# Side-chain choices in a minibinder against a restriction-modification subunit

The target is a protein from Bacilli that contains the N-terminal domain of a type I restriction-modification M subunit. Its binding site is mostly helical, with a hydrophobic patch bordered by charged side chains and loops.

Target sequence: MSITEKQRQQQAELHKKLWSIANDLRGNMDASEFRNYILGLIFYRFLSEKAEQEYADALSGENITYQEAWADEEYREDLKAELIDQVGYFIEPQDLFSAMIREIETQDFDIEHLATAIRKVETSTLGEESEN

Starting binder, 84 residues: MDIDELWEIFKENFPLAKSNDLYGVILRMIWRLAKHLVKKSKKTDSKKEKAELKEWFLQFVDVHILLKKLYRILSGEEDGEENQ

The two are predicted to dock like this:
């Protein structure tokens, strides 16, 4: 199997899984709620991928994973401050989009996890500097 | 065009959302995160850092435009635009 063929197959399987999740959600909510969660998934994937890049950059040269850094209180607080300074938010390891995909694959996903994760990111965005 | 000029255009086209639903939360986060990048750009003298912040800002602009377009599609607004 060529690399291009493998990439297309992997992409097709991801699209199939995302479509299945959307159909399950659609059956359990009204149209406007469904729309908002679809938009939320797209937005959250964008934020999560950027957050993964940023914490990888922040931990560059360290022999420690993001999960290990987050478990250490001193590393966690320094990492939060660095991420907020760099991009204005942080995402906890269990809230990463990749973690949600694993929940979906094991049928453990609760749509409230996405909503809660988005609101946790909102809280992390310099709460006292949030303005109307 | 620099990030400060882009920010003024952004604010005119994408005012801070006020709705309490998830869509409103998403739009407010984009607005606030874009503002963060502008503030950070003003604090640095590094031309390299300013360019990187502008690139990231433009990605937020792209995401906002994409989400609004999909909002219209998923709300049926594209079906309401007549070519007939």
């Amino acid at each position: 199997m060529s690399i291009t063929e493998k990439q297309r197959q992997q992409q097709a399987e991801l699209h199939k899984k995302l479509w299945s999740i959307a159909n399950d959600l659609r059956g359990n909510m009204d149209a406007s709620e469904f729309r908002n969660y679809i938009l939320g998934l797209i937005f959250y994937r964008f934020l999560s991928e950027k957050a993964e890049q940023e914490y990888a950059d922040a931990l560059s040269g360290e022999n420690i994973t993001y999960q290990e850094a987050w478990a250490d209180e001193e590393y966690r607080e320094d990492l939060k401050a660095e991420l907020i300074d760099q991009v204005g938010y942080f995402i906890e390891p269990q809230d990463l989009f990749s973690a949600m995909i694993r929940e979906i694959e094991t049928q453990d996903f609760d749509i409230e996890h996405l909503a809660t994760a988005i609101r946790k990111v909102e809280t992390s965005t310099l709460g006292e500097e949030s303005e109307n | 065009m620099d990030i400060d000029e882009l920010w003024e255009i952004f604010k005119e086209n994408f005012p801070l959302a006020k709705s309490n639903d998830l869509y409103g939360v998403i739009l407010r986060m984009i607005w606030r995160l874009a503002k963060h990048l502008v503030k950070k750009s003003k604090k640095t003298d590094s031309k390299k850092e300013k360019a990187e912040l502008k690139e990231w800002f433009l990605q937020f602009v792209d995401v906002h435009i994409l989400l609004k377009k999909l909002y219209r599609i998923l709300s049926g607004e594209e079906d309401g635009e007549e070519n007939q």

The patch includes the target's Leu39, Phe43, Phe46, Leu47 and Ile118, with Glu122 and a loop at Gly88 and Tyr89 nearby. The binder meets this surface with helices 2 and 3.

All structures and binding outcomes here are computed predictions, not laboratory measurements. Each design is a variant of the current lead, the best-ranked sequence so far, and its substitutions carry forward only if it outranks that lead.

## The loop edge and the helix 3 face

The first design makes Leu33Gln in helix 2, where leucine rests against the target's Gly88, Tyr89 and Thr125. Placed in the starting binder, it shifts predicted binding favorably, and this design becomes the current lead. Glutamine stays against Tyr89 and hydrogen bonds to the target backbone at Val87 and Gly88. Its amide probably satisfies polar groups that leucine could only cover.

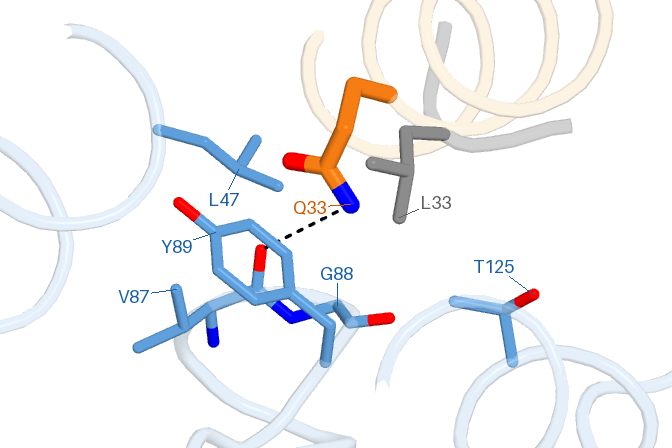
Leu33Gln, with the old side chain in gray, the new one in orange, and target residues including Val87, Gly88 and Tyr89 in blue. Here and below, any dashes link polar atoms that lie close in one sampled model; the text counts only contacts that most of the models share.

Val63Met lengthens a helix 3 residue that touches the target's Phe46. After this substitution, the binder is predicted to hold on about as tightly as the current lead. Methionine also reaches the target's Ile42 and Phe43, but hydrogen bonds to its Arg119 and Thr125 disappear elsewhere, possibly offsetting the added packing.

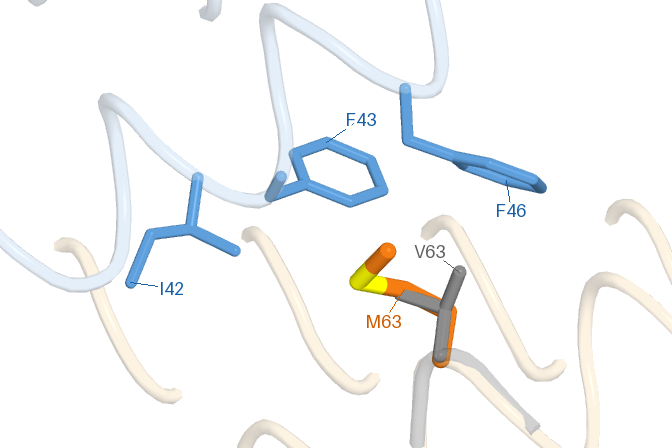
Val63Met beside target Ile42, Phe43 and Phe46, with the old binder laid onto the new pose.

Trp56Phe shrinks a helix 3 ring lying against the target's Lys50, Glu54 and Val87. Engineered into the current lead, it loosens predicted binding. Phenylalanine no longer reaches Glu54, and binder Arg28 loses its salt bridge to target Glu122. The larger indole may help seat the binder.

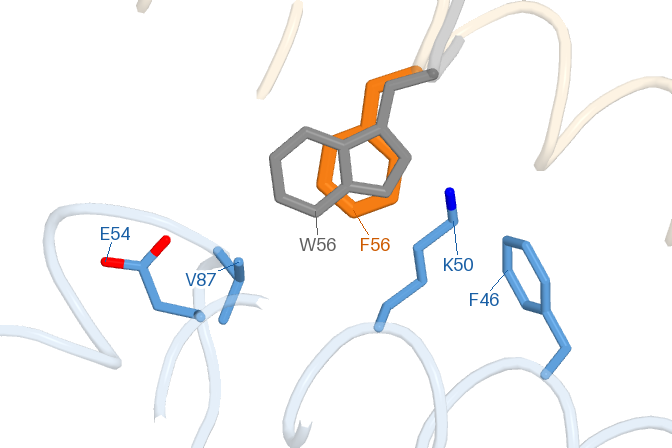
Trp56Phe with target Phe46, Lys50, Glu54 and Val87.

## Helix 2 over the hydrophobic patch

Met29Ile changes a residue nestled among the target's Phe43, Val121 and Glu122. Grafting it onto the current lead improves the modelled grip, so Ile29 joins Gln33 in a new lead. Isoleucine keeps those neighbors and adds the target's Leu47 and Ile118. A branched, less flexible side chain seems to fill this hollow more snugly.

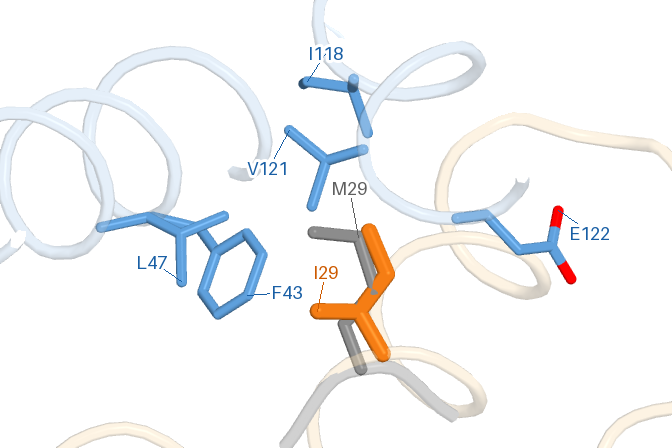
Met29Ile among target Phe43, Leu47, Ile118, Val121 and Glu122.

Ile26Trp enlarges a residue one turn away that touches the target's Leu39 and Phe43. Placed in the current lead, it shifts predicted binding sharply for the worse. Tryptophan keeps the same partners, but binder Leu22, Tyr23 and Ile29 lose touch with target Ala115, Leu39 and Ile118, respectively. The bulky ring probably wedges this stretch of helix away from the surface.

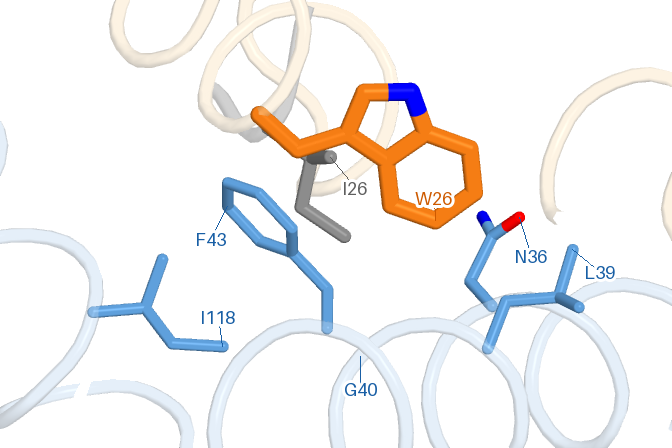
Ile26Trp with target Asn36, Leu39, Gly40, Phe43 and Ile118.

## The charged rim and the aromatic center

Arg32Leu replaces a helix 2 arginine that lies along the target's Thr125 and Leu126 and forms a salt bridge with its Glu129. Built into the current lead, it preserves predicted binding. Leucine retains only Thr125, while binder Gln33 settles against target Gly88. The salt bridge appears dispensable, as ion pairs near solvent often are.

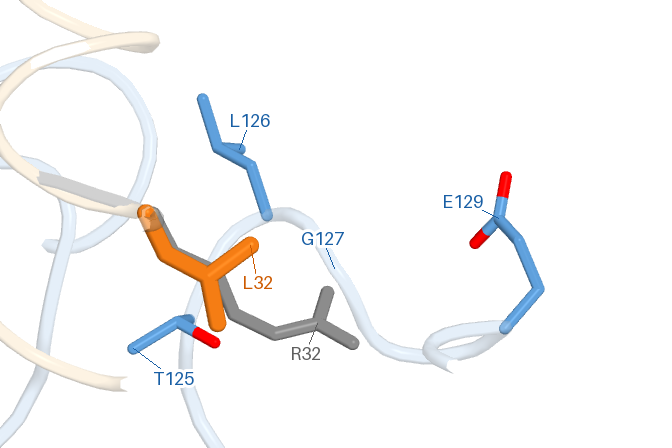
Arg32Leu beside target Thr125, Leu126 and Glu129.

Arg28Lys and Phe60His come together. In the current lead, Arg28 pairs with target Glu122, and Phe60 contacts target Phe46 and Leu47. With both substitutions engineered in, predicted binding is maintained. Lysine only grazes Glu122, and histidine keeps Phe46 but loses Leu47. Neither lost interaction seems essential, although the pairing hides each substitution's separate effect.

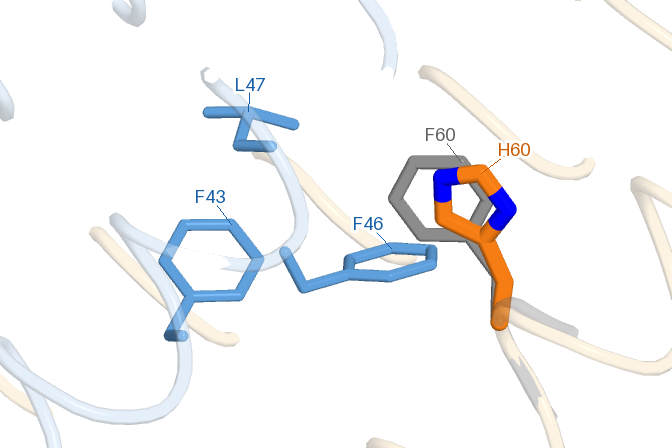
Phe60His with target Phe43, Phe46 and Leu47.

Another pair, Ile30Lys and Gln59Phe, alters residues touching the target's Phe43 and Phe46, respectively. Grafting both onto the current lead greatly loosens its computed grip. Each new side chain keeps its partner, but binder Ile29 loses target Leu47 and Ile118, and binder Leu22 loses target Ala115. Helix 2 may sit less well, but the long, charged lysine, the added ring, or both could be responsible.

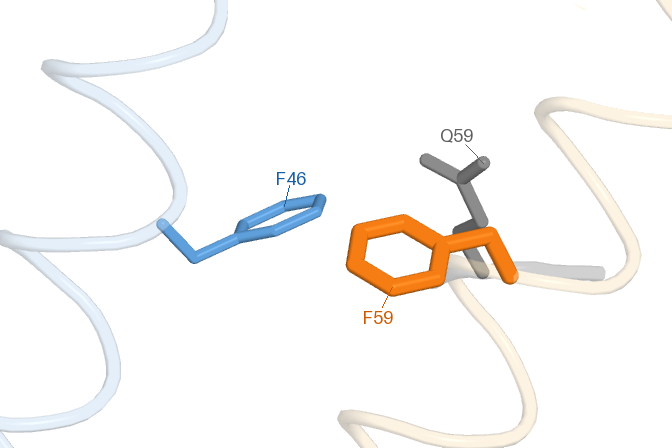
Gln59Phe beside target Phe46.

## The far end of helix 3

Tyr71Phe removes the hydroxyl from a ring that leans on the target's Arg35 and Leu39. Placed in the current lead, it leaves predicted binding where it was. The contacts are unchanged, suggesting that the hydroxyl contributes little.

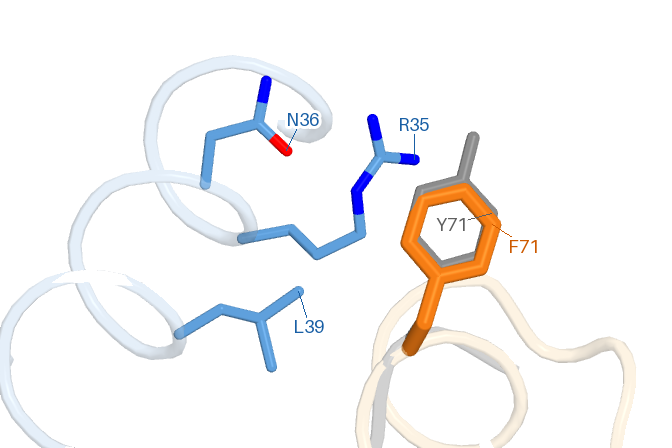
Tyr71Phe with target Arg35, Asn36 and Leu39.

Leu67Met changes a residue set against the target's Leu39, Ile42 and Phe43. Afterward, the binder is expected to hold on about as tightly as the current lead. Methionine meets the same residues, with some contacts reshuffled elsewhere, so either hydrophobic shape apparently serves.

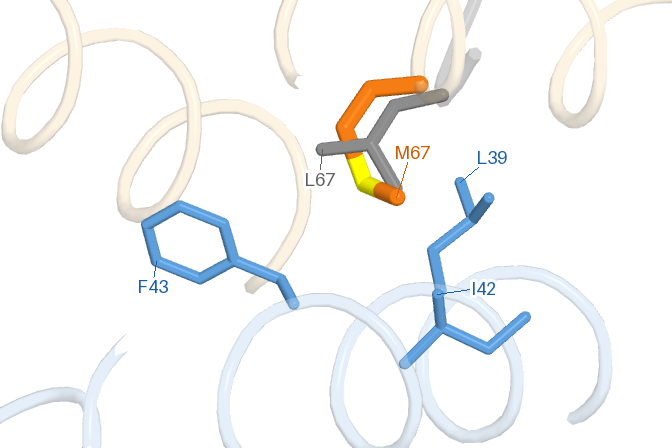
Leu67Met against target Leu39, Ile42 and Phe43.

## Helix 2 from the rim inward

Arg32Asp reverses the charge of the arginine that contacts the target's Thr125, Leu126 and Glu129. Engineered into the current lead, it preserves modelled binding. Aspartate gives up Leu126 and Glu129 but touches and hydrogen bonds to Thr125. With positive, neutral and negative residues ranking alike, charge seems unimportant here.

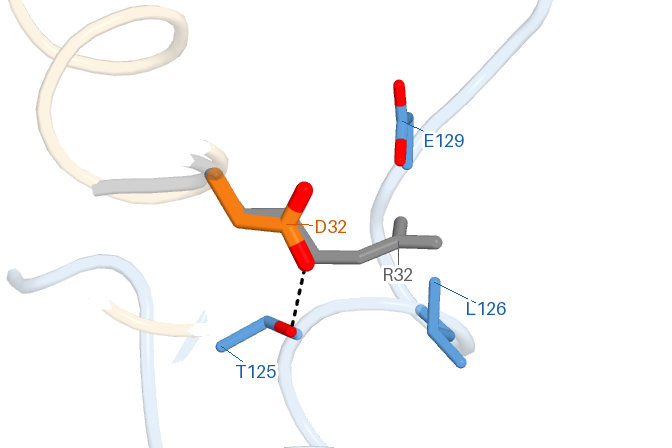
Arg32Asp beside target Thr125, Leu126 and Glu129.

Ile30Asp puts a carboxylate where isoleucine touches the target's Phe43. Grafting it onto the current lead leaves the predicted grip unchanged. Aspartate still meets Phe43, while binder Ile26 gains target Gly40 and Ile118, and binder Lys40 hydrogen bonds to the target's Gln86 backbone. Position 30 apparently need not be hydrophobic, though this does not tell us whether lysine alone would be tolerated.

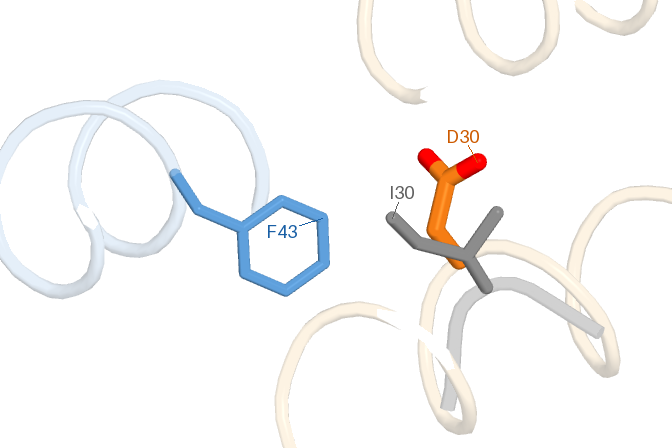
Ile30Asp beside target Phe43.

Ile26Thr introduces a smaller, more polar residue where isoleucine meets the target's Leu39 and Phe43. Placed in the current lead, it leaves computed binding about where it was. Threonine keeps Phe43 and lets go of Leu39. Read alongside tryptophan, this suggests that compactness matters more here than a fully hydrophobic side chain.

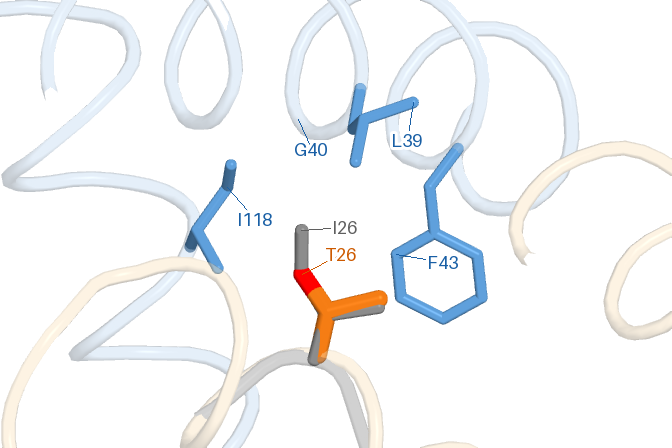
Ile26Thr with target Leu39, Gly40, Phe43 and Ile118.

## Helix 3 at the patch and helix 1 outside it

The next design combines Phe10Tyr with Val63Met. Binder Phe10, in helix 1, has no lasting target contact, while Val63 now touches the target's Phe43 and Phe46. After both substitutions, the binder is predicted to hold on more tightly than the current lead, and both carry forward.

Tyr10 stays off the target, and Met63 keeps valine's partners. Elsewhere, binder Lys40 hydrogen bonds to the target's Gln86 backbone, and binder Phe60 reaches target Lys50. These contacts do not clearly explain the gain. Val63Met alone made little difference earlier, but that binder lacked Ile29, so neither substitution can take sole credit.

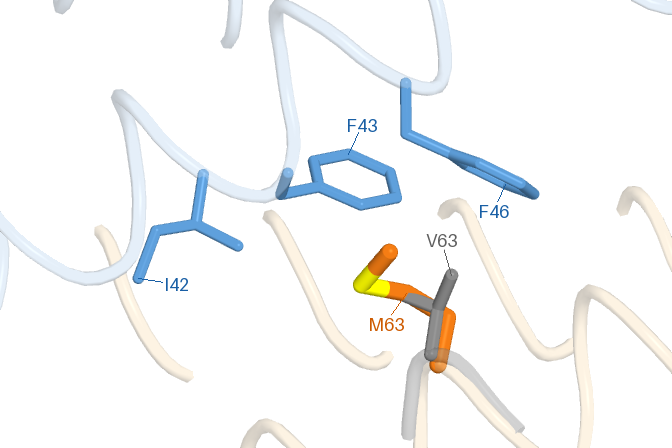
Val63Met with target Ile42, Phe43 and Phe46.

Glu8Lys reverses a charge on helix 1, at a residue with no persistent target contact. Engineered into the current lead, it preserves predicted binding. Lysine does not engage the target either, which likely explains the indifference.

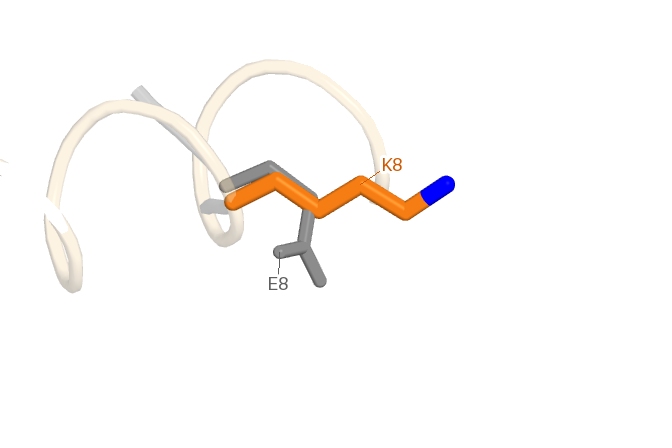
Glu8Lys, with no target residue close enough to be drawn.

## The early turns of helix 2

Ile29Phe puts a ring where isoleucine fits among the target's Phe43, Leu47, Ile118, Val121 and Glu122. Grafting it onto the current lead loosens the modelled grip. Phenylalanine gains the target's Tyr89 and Thr125 but loses Ile118, as does binder Val25, and the backbone hydrogen bond from binder Asn20 to target Arg119 disappears. The ring is probably too bulky to sit as isoleucine does, so its wider reach brings no benefit.

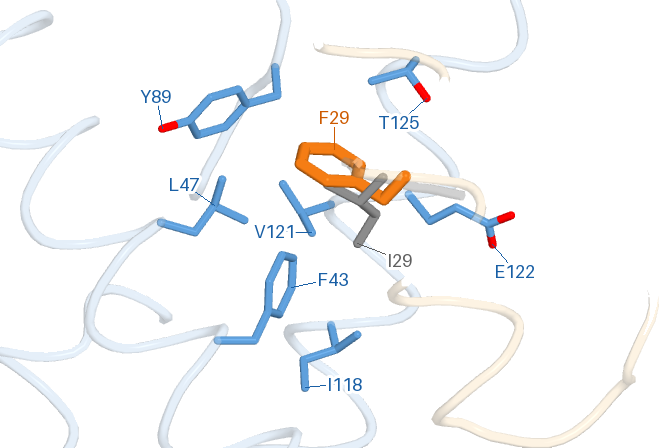
Ile29Phe among target Phe43, Leu47, Tyr89, Ile118 and Thr125.

Tyr23His changes a ring that rests on the target's Leu39. Afterward, the binder is predicted to hold on about as tightly as the current lead. Histidine only brushes the target's Asn36 and Leu39, suggesting that close packing here is optional.

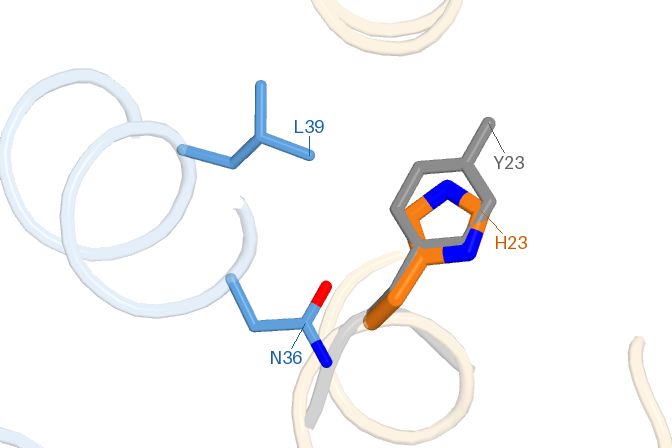
Tyr23His beside target Asn36 and Leu39.

Val25Ile adds a carbon to a residue touching the target's Ile118, Arg119 and Glu122. With it, the expected hold on the target is much like the current lead's. Isoleucine keeps Ile118 and Glu122, but both it and binder Asn20 lose Arg119. The extra bulk seems to find no useful space.

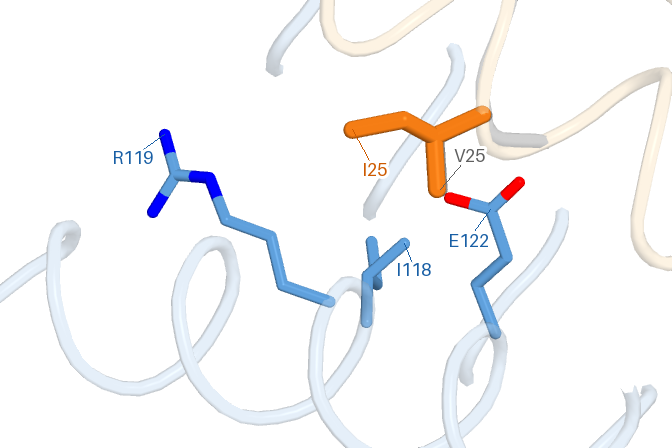
Val25Ile with target Ile118, Arg119 and Glu122.

## The interface as a whole

The best design overall carries Phe10Tyr, Met29Ile, Leu33Gln and Val63Met. It ranks far above the starting binder in predicted binding, and its interface is modelled with confidence.

Final sequence: MDIDELWEIYKENFPLAKSNDLYGVILRIIWRQAKHLVKKSKKTDSKKEKAELKEWFLQFVDMHILLKKLYRILSGEEDGEENQ

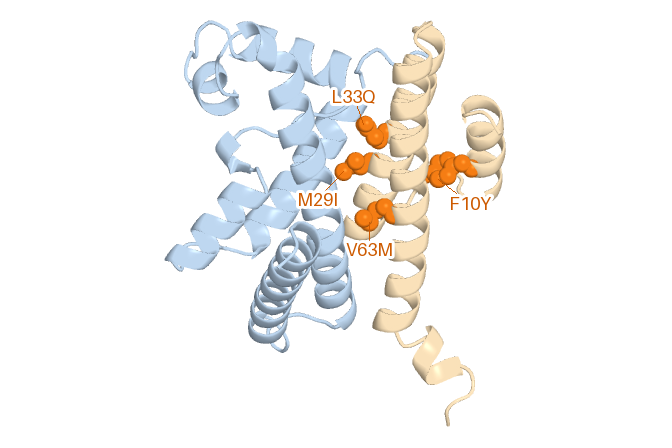
The whole final complex, with the target in pale blue, the binder in pale orange, and side chains that differ from the start as orange spheres.

The predictions favor a binder that covers the target's hydrophobic patch closely and offers polar groups to the backbone at its edge. The clearest preferences are for branched, aliphatic isoleucine at binder position 29, hydrogen-bonding glutamine at 33, and tryptophan over phenylalanine at 56. Binder Phe60, Met63, Leu67 and Tyr71 extend the covered surface, with Met63 favored only as tested alongside Tyr10. Binder Asp21, Leu22, His36, Lys40 and Ser75 also make contacts, but their importance is untested.

The predictions leave latitude at binder positions 8, 23, 25 and 32, and accept conservative swaps at 67 and 71. They favor a compact residue at 26, and argue against tryptophan there, phenylalanine at 29, and the combination of Lys30 with Phe59. Where helix 2 crosses the target's Phe43 and Ile118, they reward fit over size.